# Mutating a nanobody against the Obg domain

The target is the Obg domain of the GTPase Obg from Prochlorococcus marinus, and the binder is a 122-residue nanobody. All structures and binding changes here come from calculation, not from experiment.

Target sequence: MQFIDQANIILKAGKGGNGIVSFRREKFVPAGGPSGGNGGKGGSIILVADNNLQTLLDFKFNREIFAKDGFKGGPNKRSGASGENTILKVPCGTEVRDVHTGIILGDLTIDKQSLTIAHGGRGGHGNAYYLSNQNRAPESFTEGQEGEIWEVQLELKLL

Starting design: QVQLQESGGGLVQAGGSLRLSCAASGTLFKLYTLGWYRQAPGKERELVASITSSGRTKYADSVKGRFTISRDNAKNTVYLQMNSLKPEDTAVYYCAVLRSSSSVDSDRLAYWGQGTQVTVSS

Residues are numbered sequentially along each chain, not by an antibody scheme.

The starting design sits against target strands and their adjoining loops. In CDR3, Arg99 pairs its backbone with target Ile149, lies against target Trp150 and forms a salt bridge with target Asp98. In CDR1, Leu31 and Tyr32 rest on target Ile149. CDR2 reaches target Glu143 and Glu146, while framework Val2 and CDR3 Tyr111 meet target His100.

Each trial mutates the best design so far, called the parent, and is compared with it.

## Trial 1: Arg99His

Arg99His, in CDR3, is predicted to bind worse. Histidine is shorter than arginine and mostly uncharged, so it is unlikely to keep the salt bridge to target Asp98. That may matter in this setting, but the variant cannot be placed reliably enough to tell. The parent stays.

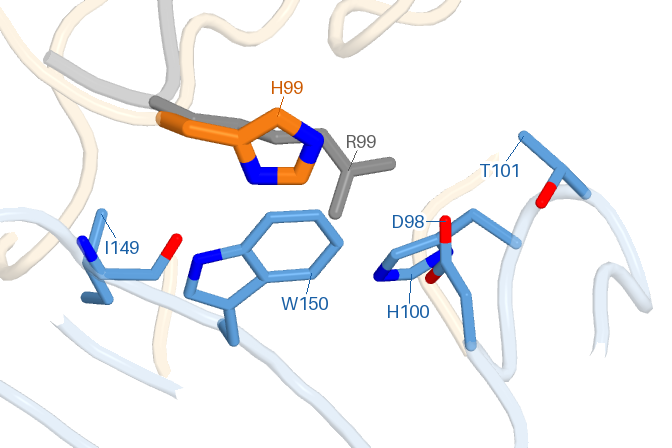
Arg99His near target Asp98, Ile149 and Trp150, with the old side chain gray, the new one orange and target residues blue. Throughout, dashed lines are the polar contacts of just the one model drawn; the description keeps to bonds found in a majority of the models.

## Trial 2: Arg56Ser

The calculation favors Arg56Ser, in CDR2. Arginine forms a salt bridge with target Glu143 but also brings its positive charge close to target Lys15. Serine hydrogen-bonds to the same glutamate, and the gain plausibly comes from keeping that partner without the repulsion. This variant becomes the parent.

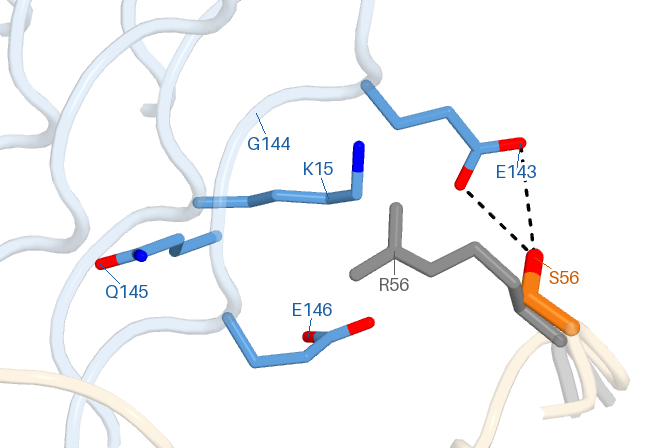
Arg56Ser with target Lys15, Glu143 and Glu146.

## Trial 3: Tyr32Met + Ser56Glu + Ser102Asp

Tyr32Met + Ser56Glu + Ser102Asp, one mutation in each CDR, ranks worse. Met32 only grazes target Ile149, where tyrosine sat firmly, and Glu56 replaces the hydrogen bond to target Glu143 with a meeting of negative charges. Asp102 gains contact with target Gln145.

The whole binder shifts: Leu28 reaches target Glu151, but Leu31 leaves target Phe66 and Thr52 leaves target Glu146. Repulsion and looser packing are both plausible causes. The parent is retained.

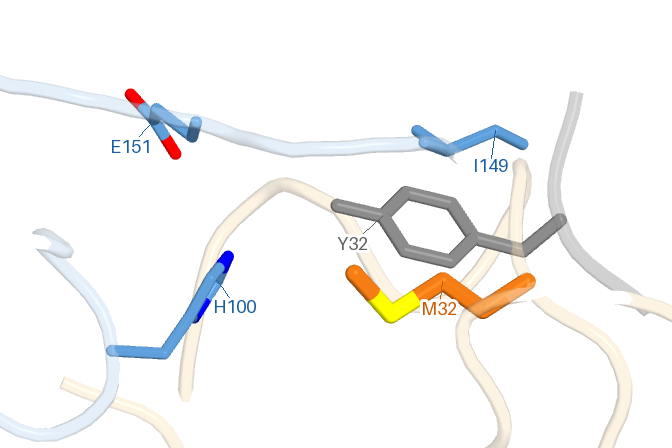
Tyr32Met with target His100, Ile149 and Glu151.

## Trial 4: Arg99His

Arg99His, now in the parent carrying Ser56, is expected to be a much weaker binder. The arginine it removes still bridges to target Asp98 and lies along target Trp150. Again no dependable placement emerges, so the contacts cannot explain the larger penalty. Arg99 stays.

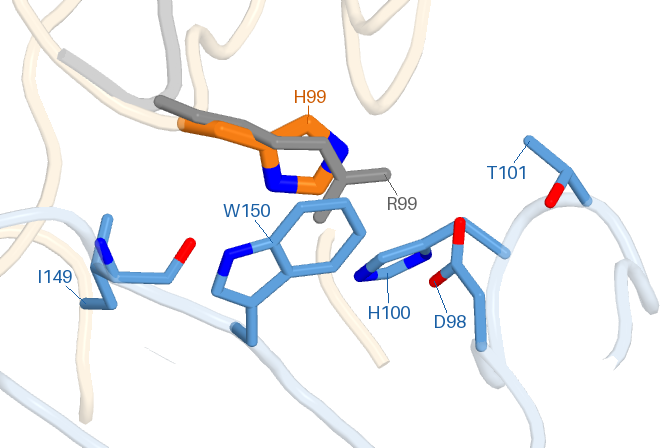
Arg99His with target Asp98, Ile149 and Trp150.

## Trial 5: Ser56Phe + Ser101His + Val104Tyr

Ser56Phe + Ser101His + Val104Tyr is strongly disfavored by the calculation. Phenylalanine cannot make CDR2's side-chain hydrogen bond to target Glu143. In CDR3, rings replace Ser101, which brushes target Gln145, and Val104, which has no consistent partner. Added bulk may be a problem, but the variant's position is uncertain and no single mutation can be blamed. None is kept.

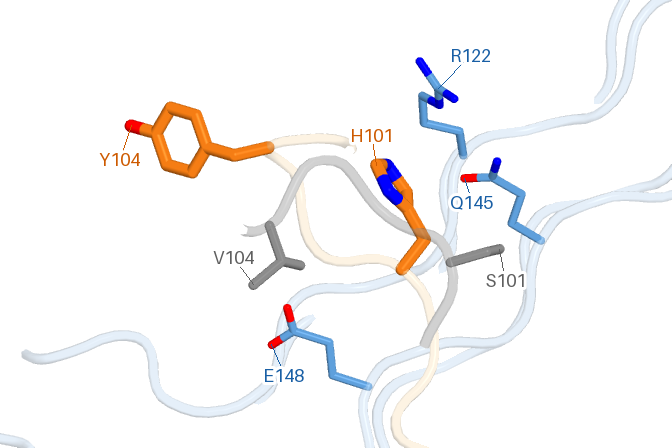
Ser101His and Val104Tyr with target Arg122, Gln145 and Glu148.

## Trial 6: Tyr32Glu + Thr52Asn + Ser102Phe

Tyr32Glu + Thr52Asn + Ser102Phe, spanning the three CDRs, ranks far worse. In the parent, Tyr32 covers target Ile149, Thr52 rests on target Glu146 and Ser102 skims target Gln145. A carboxylate seems a poor substitute for a ring against isoleucine, although there is no trustworthy complex to confirm this. The parent stands.

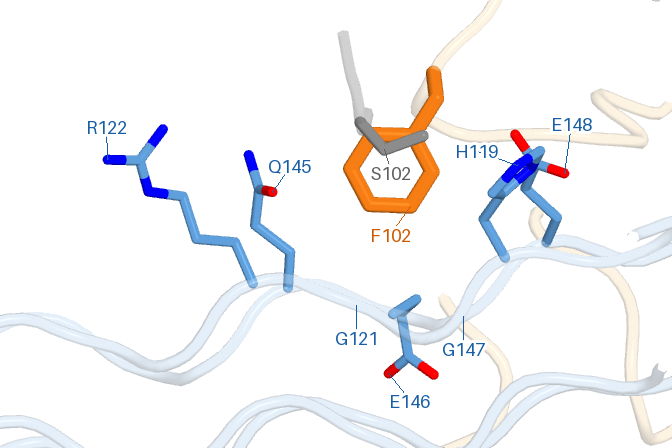
Ser102Phe with target His119, Gln145 and Glu148.

## Trial 7: Phe29Val

Phe29Val, in CDR1, is computed to be unfavorable. Phe29 has no lasting contact with the target and the variant's placement is uncertain, so contacts do not explain the result. A phenylalanine here often supports the loop from within, which valine may do less well. Phe29 is retained.

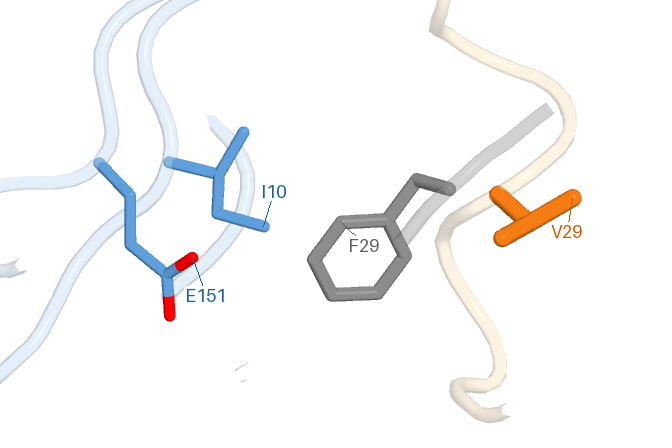
Phe29Val with target Ile10 and Glu151.

## Trial 8: Thr52Ile + Ser56Glu + Ser101Asn

Thr52Ile + Ser56Glu + Ser101Asn is predicted to bind far worse. It alters CDR2's contacts with target Glu146 and Glu143, along with CDR3's light touch on target Gln145. Glu56 could repel target Glu143, as suggested in trial 3, but it again has companions and this complex is too uncertain to read. Nothing carries forward.

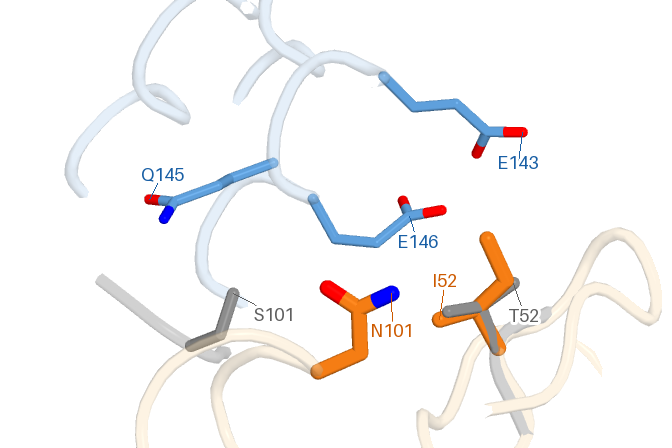
Ser101Asn and Thr52Ile, laid onto the parent's pose, with target Glu143, Gln145 and Glu146.

## Trial 9: Ser100Leu + Ser102Gly + Val104Ala

The calculation strongly disfavors Ser100Leu + Ser102Gly + Val104Ala, all in CDR3. The parent's Ser100 skims target Glu146 through Glu148, Ser102 grazes target Gln145 and Val104 makes no regular contact. Leucine might crowd the target, or the smaller residues might loosen the loop. Without a reliable placement the cause remains open, and the parent stays.

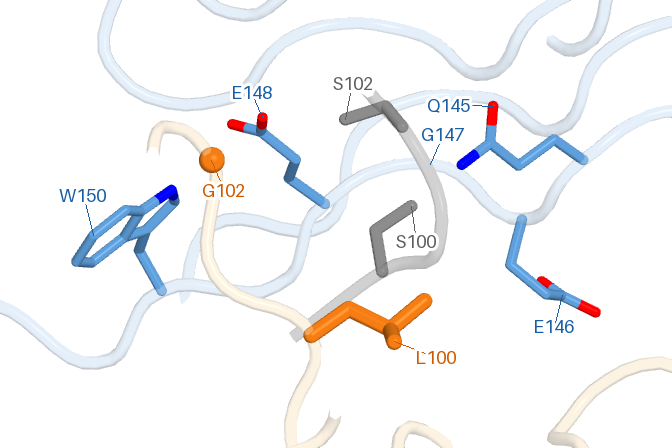
Ser100Leu and Ser102Gly with target Gln145 through Glu148 and Trp150.

## Trial 10: Thr27Ile + Arg99Gly + Ser100Pro

Thr27Ile + Arg99Gly + Ser100Pro is computed to be highly unfavorable. Thr27, in CDR1, only brushes target Glu151. In CDR3, glycine removes the side chain that meets target Asp98 and Trp150, and proline constrains the backbone beside the pairing with target Ile149. Either could disturb the interface, though the variant finds no convincing position. It is dropped.

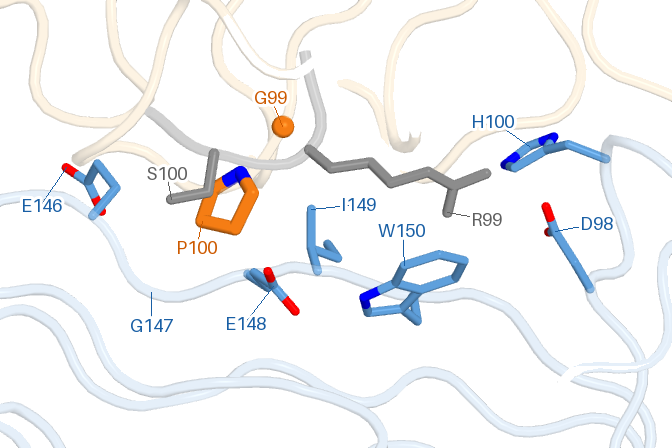
Arg99Gly and Ser100Pro, laid onto the parent's pose, with target Asp98, Glu148, Ile149 and Trp150.

## Trial 11: Thr27Gly + Tyr32Lys + Arg108Tyr

Thr27Gly + Tyr32Lys + Arg108Tyr is expected to be a far weaker binder. Besides trimming Thr27 near target Glu151, it replaces CDR1's ring on target Ile149 and CDR3's arginine against target Trp150. Losing that packing is a reasonable suspect, but the new contacts cannot be established. The parent is unchanged.

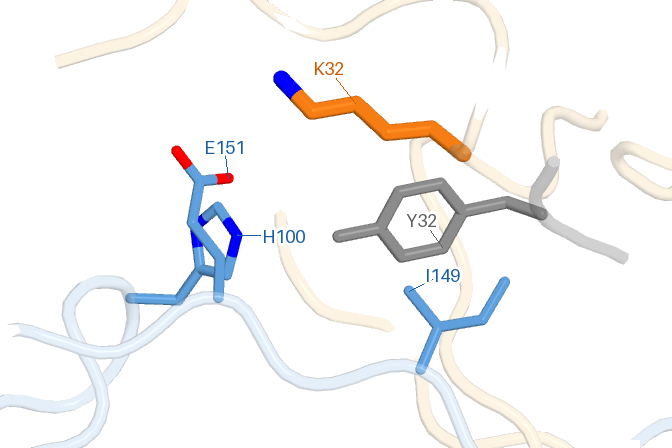
Tyr32Lys with target His100, Ile149 and Glu151.

## Trial 12: Thr27Asp

Thr27Asp, alone in CDR1, ranks far worse. Threonine makes only glancing contact with target Glu151, yet aspartate would bring a negative charge near that acid. Repulsion is a plausible inference, though the variant's placement is unresolved. Thr27 stays.

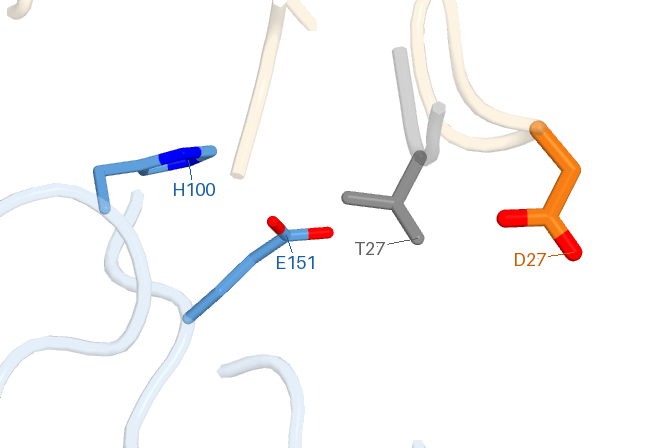
Thr27Asp, laid onto the parent's pose, with target His100 and Glu151.

## Trial 13: Leu28Val + Arg99His + Ser100Gly

Leu28Val + Arg99His + Ser100Gly is predicted to bind far better. In CDR1, Val28 settles against target Ile10, whereas the parent's leucine had no stable partner. In CDR3, His99 loses the salt bridge but keeps the backbone pairing with target Ile149 and the contact with target Trp150. It also adds a hydrogen bond to that isoleucine's backbone. Gly100 just grazes target Glu148, and the binder's Tyr111 now hydrogen-bonds to target Asp98 and rests against target Thr101.

Arg99His alone was disfavored twice, so its effect depends on one or both companions. Perhaps glycine lets the loop seat the histidine while Tyr111 takes over target Asp98, but no variant isolates this. All three mutations enter the new parent.

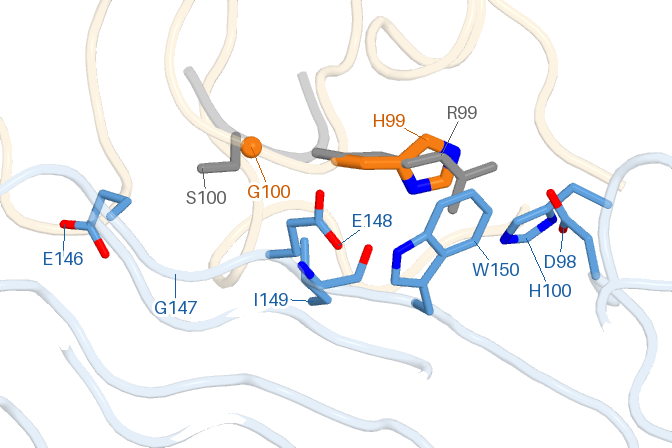
Arg99His and Ser100Gly with target Asp98, Glu148, Ile149 and Trp150.

## Trial 14: Gly26Leu + Ser101Pro + Leu109His

Gly26Leu + Ser101Pro + Leu109His is favored by the calculation. In CDR1, Leu26 lies against target His100, replacing glycine's backbone hydrogen bond. In CDR3, Pro101 makes fuller contact with target Gln145 than serine did, and His109 reaches target Ile103 and Trp150, which leucine did not hold in the parent.

Elsewhere in the binder, Ser53 gains a hydrogen bond to target Glu146, and Val28 moves from target Ile10 to Glu151. Val2 and Thr27 lose hydrogen bonds to target His100 and Glu151, respectively. The added packing may outweigh these losses, though credit cannot be divided. This becomes the parent.

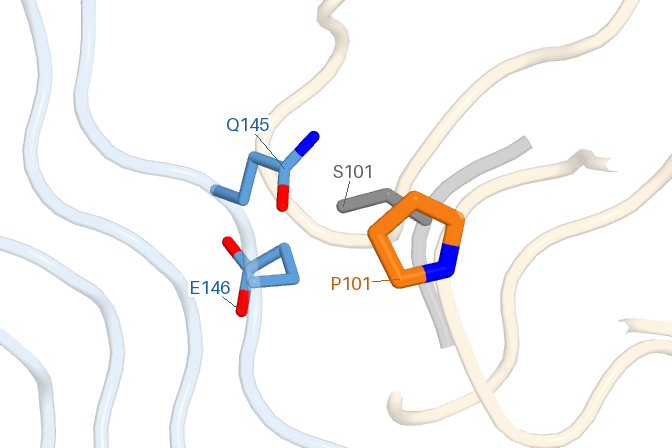
Ser101Pro with target Gln145 and Glu146.

## Trial 15: Thr52Gly

Thr52Gly, in CDR2, ranks about the same. Contact with target Glu146 fades, while the binder's Leu31 gains a backbone hydrogen bond to target Lys12. The changes may offset each other, or the threonine may contribute little. The parent keeps Thr52.

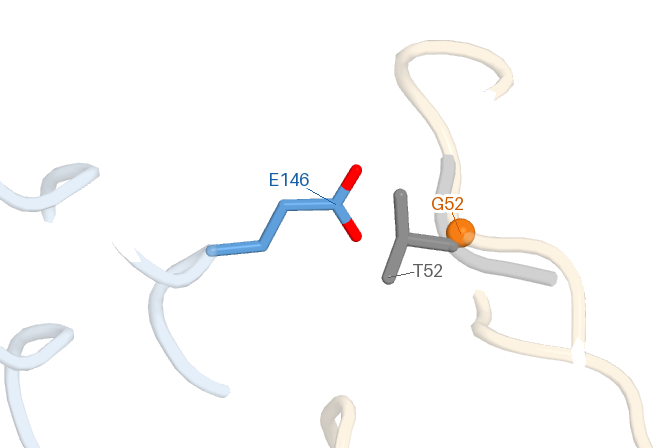
Thr52Gly with target Glu146.

## Trial 16: Thr27Ser

Thr27Ser, in CDR1, leaves predicted binding essentially unchanged. Both residues lightly touch target Glu151, and the binder's Val28 regains target Ile10. Serine preserves a small, neutral hydroxyl side chain, which may be why it is tolerated where aspartate was not. The parent stays.

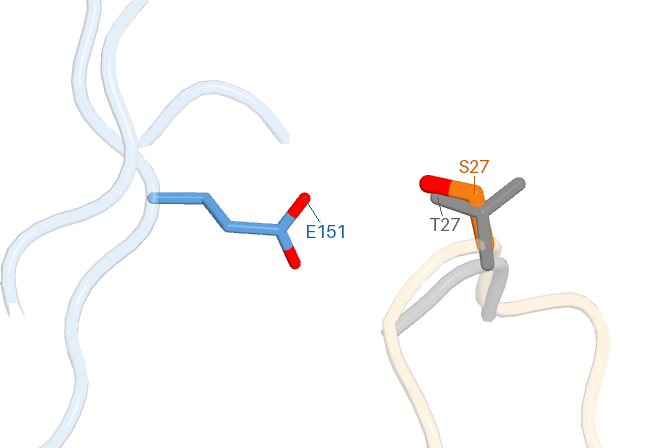
Thr27Ser with target Glu151.

## The final design

The best design comes from trial 14 and carries Gly26Leu + Leu28Val + Arg56Ser + Arg99His + Ser100Gly + Ser101Pro + Leu109His. It is predicted to bind far better than the start, and its interface is modelled with confidence.

Final sequence: QVQLQESGGGLVQAGGSLRLSCAASLTVFKLYTLGWYRQAPGKERELVASITSSGSTKYADSVKGRFTISRDNAKNTVYLQMNSLKPEDTAVYYCAVLHGPSSVDSDRHAYWGQGTQVTVSS

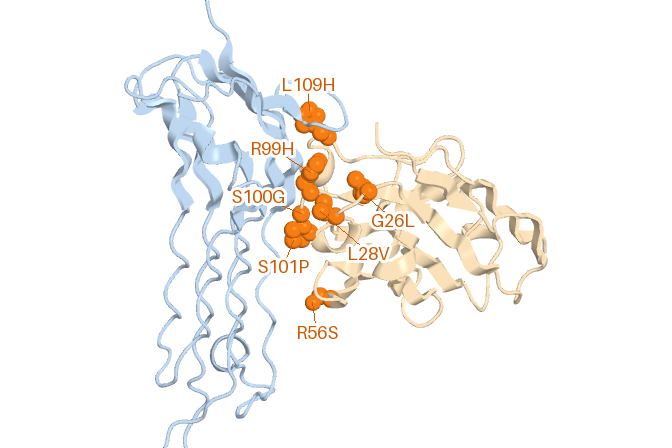
The final complex, with the target pale blue, the binder pale orange and side chains that differ from the start as orange spheres.

## What this target wants

The predictions favor an interface centered on target Ile149 and Trp150. Binder residue 99 pairs with the isoleucine's backbone, Leu31 and Tyr32 cover its side chain, and His99 and His109 meet the tryptophan. Histidine at binder position 99 is favored only in the set with Val28 and Gly100; in the earlier parents, arginine ranks better.

Around this center, the favored design sets nonpolar or aromatic side chains, Val2, Leu26 and Tyr111, against target His100, and Pro101 against target Gln145. Hydroxyl groups serve most of the target's acids: Ser56 meets Glu143, Ser53 and Ser54 meet Glu146, Tyr111 meets Asp98, and Tyr32 meets Glu151. The binder's Arg108 forms a salt bridge with target Glu148. Many of these contacts are never tested singly.

The calculations argue against aspartate at binder position 27, arginine at 56 near target Lys15, and shrinking Phe29 to valine. Glutamate at 56 and replacements for Tyr32 also look unpromising, though they appear only in combinations. On this acidic surface, the predictions favor close packing and neutral hydrogen-bond donors, with charge used only where the neighboring target residues suit it.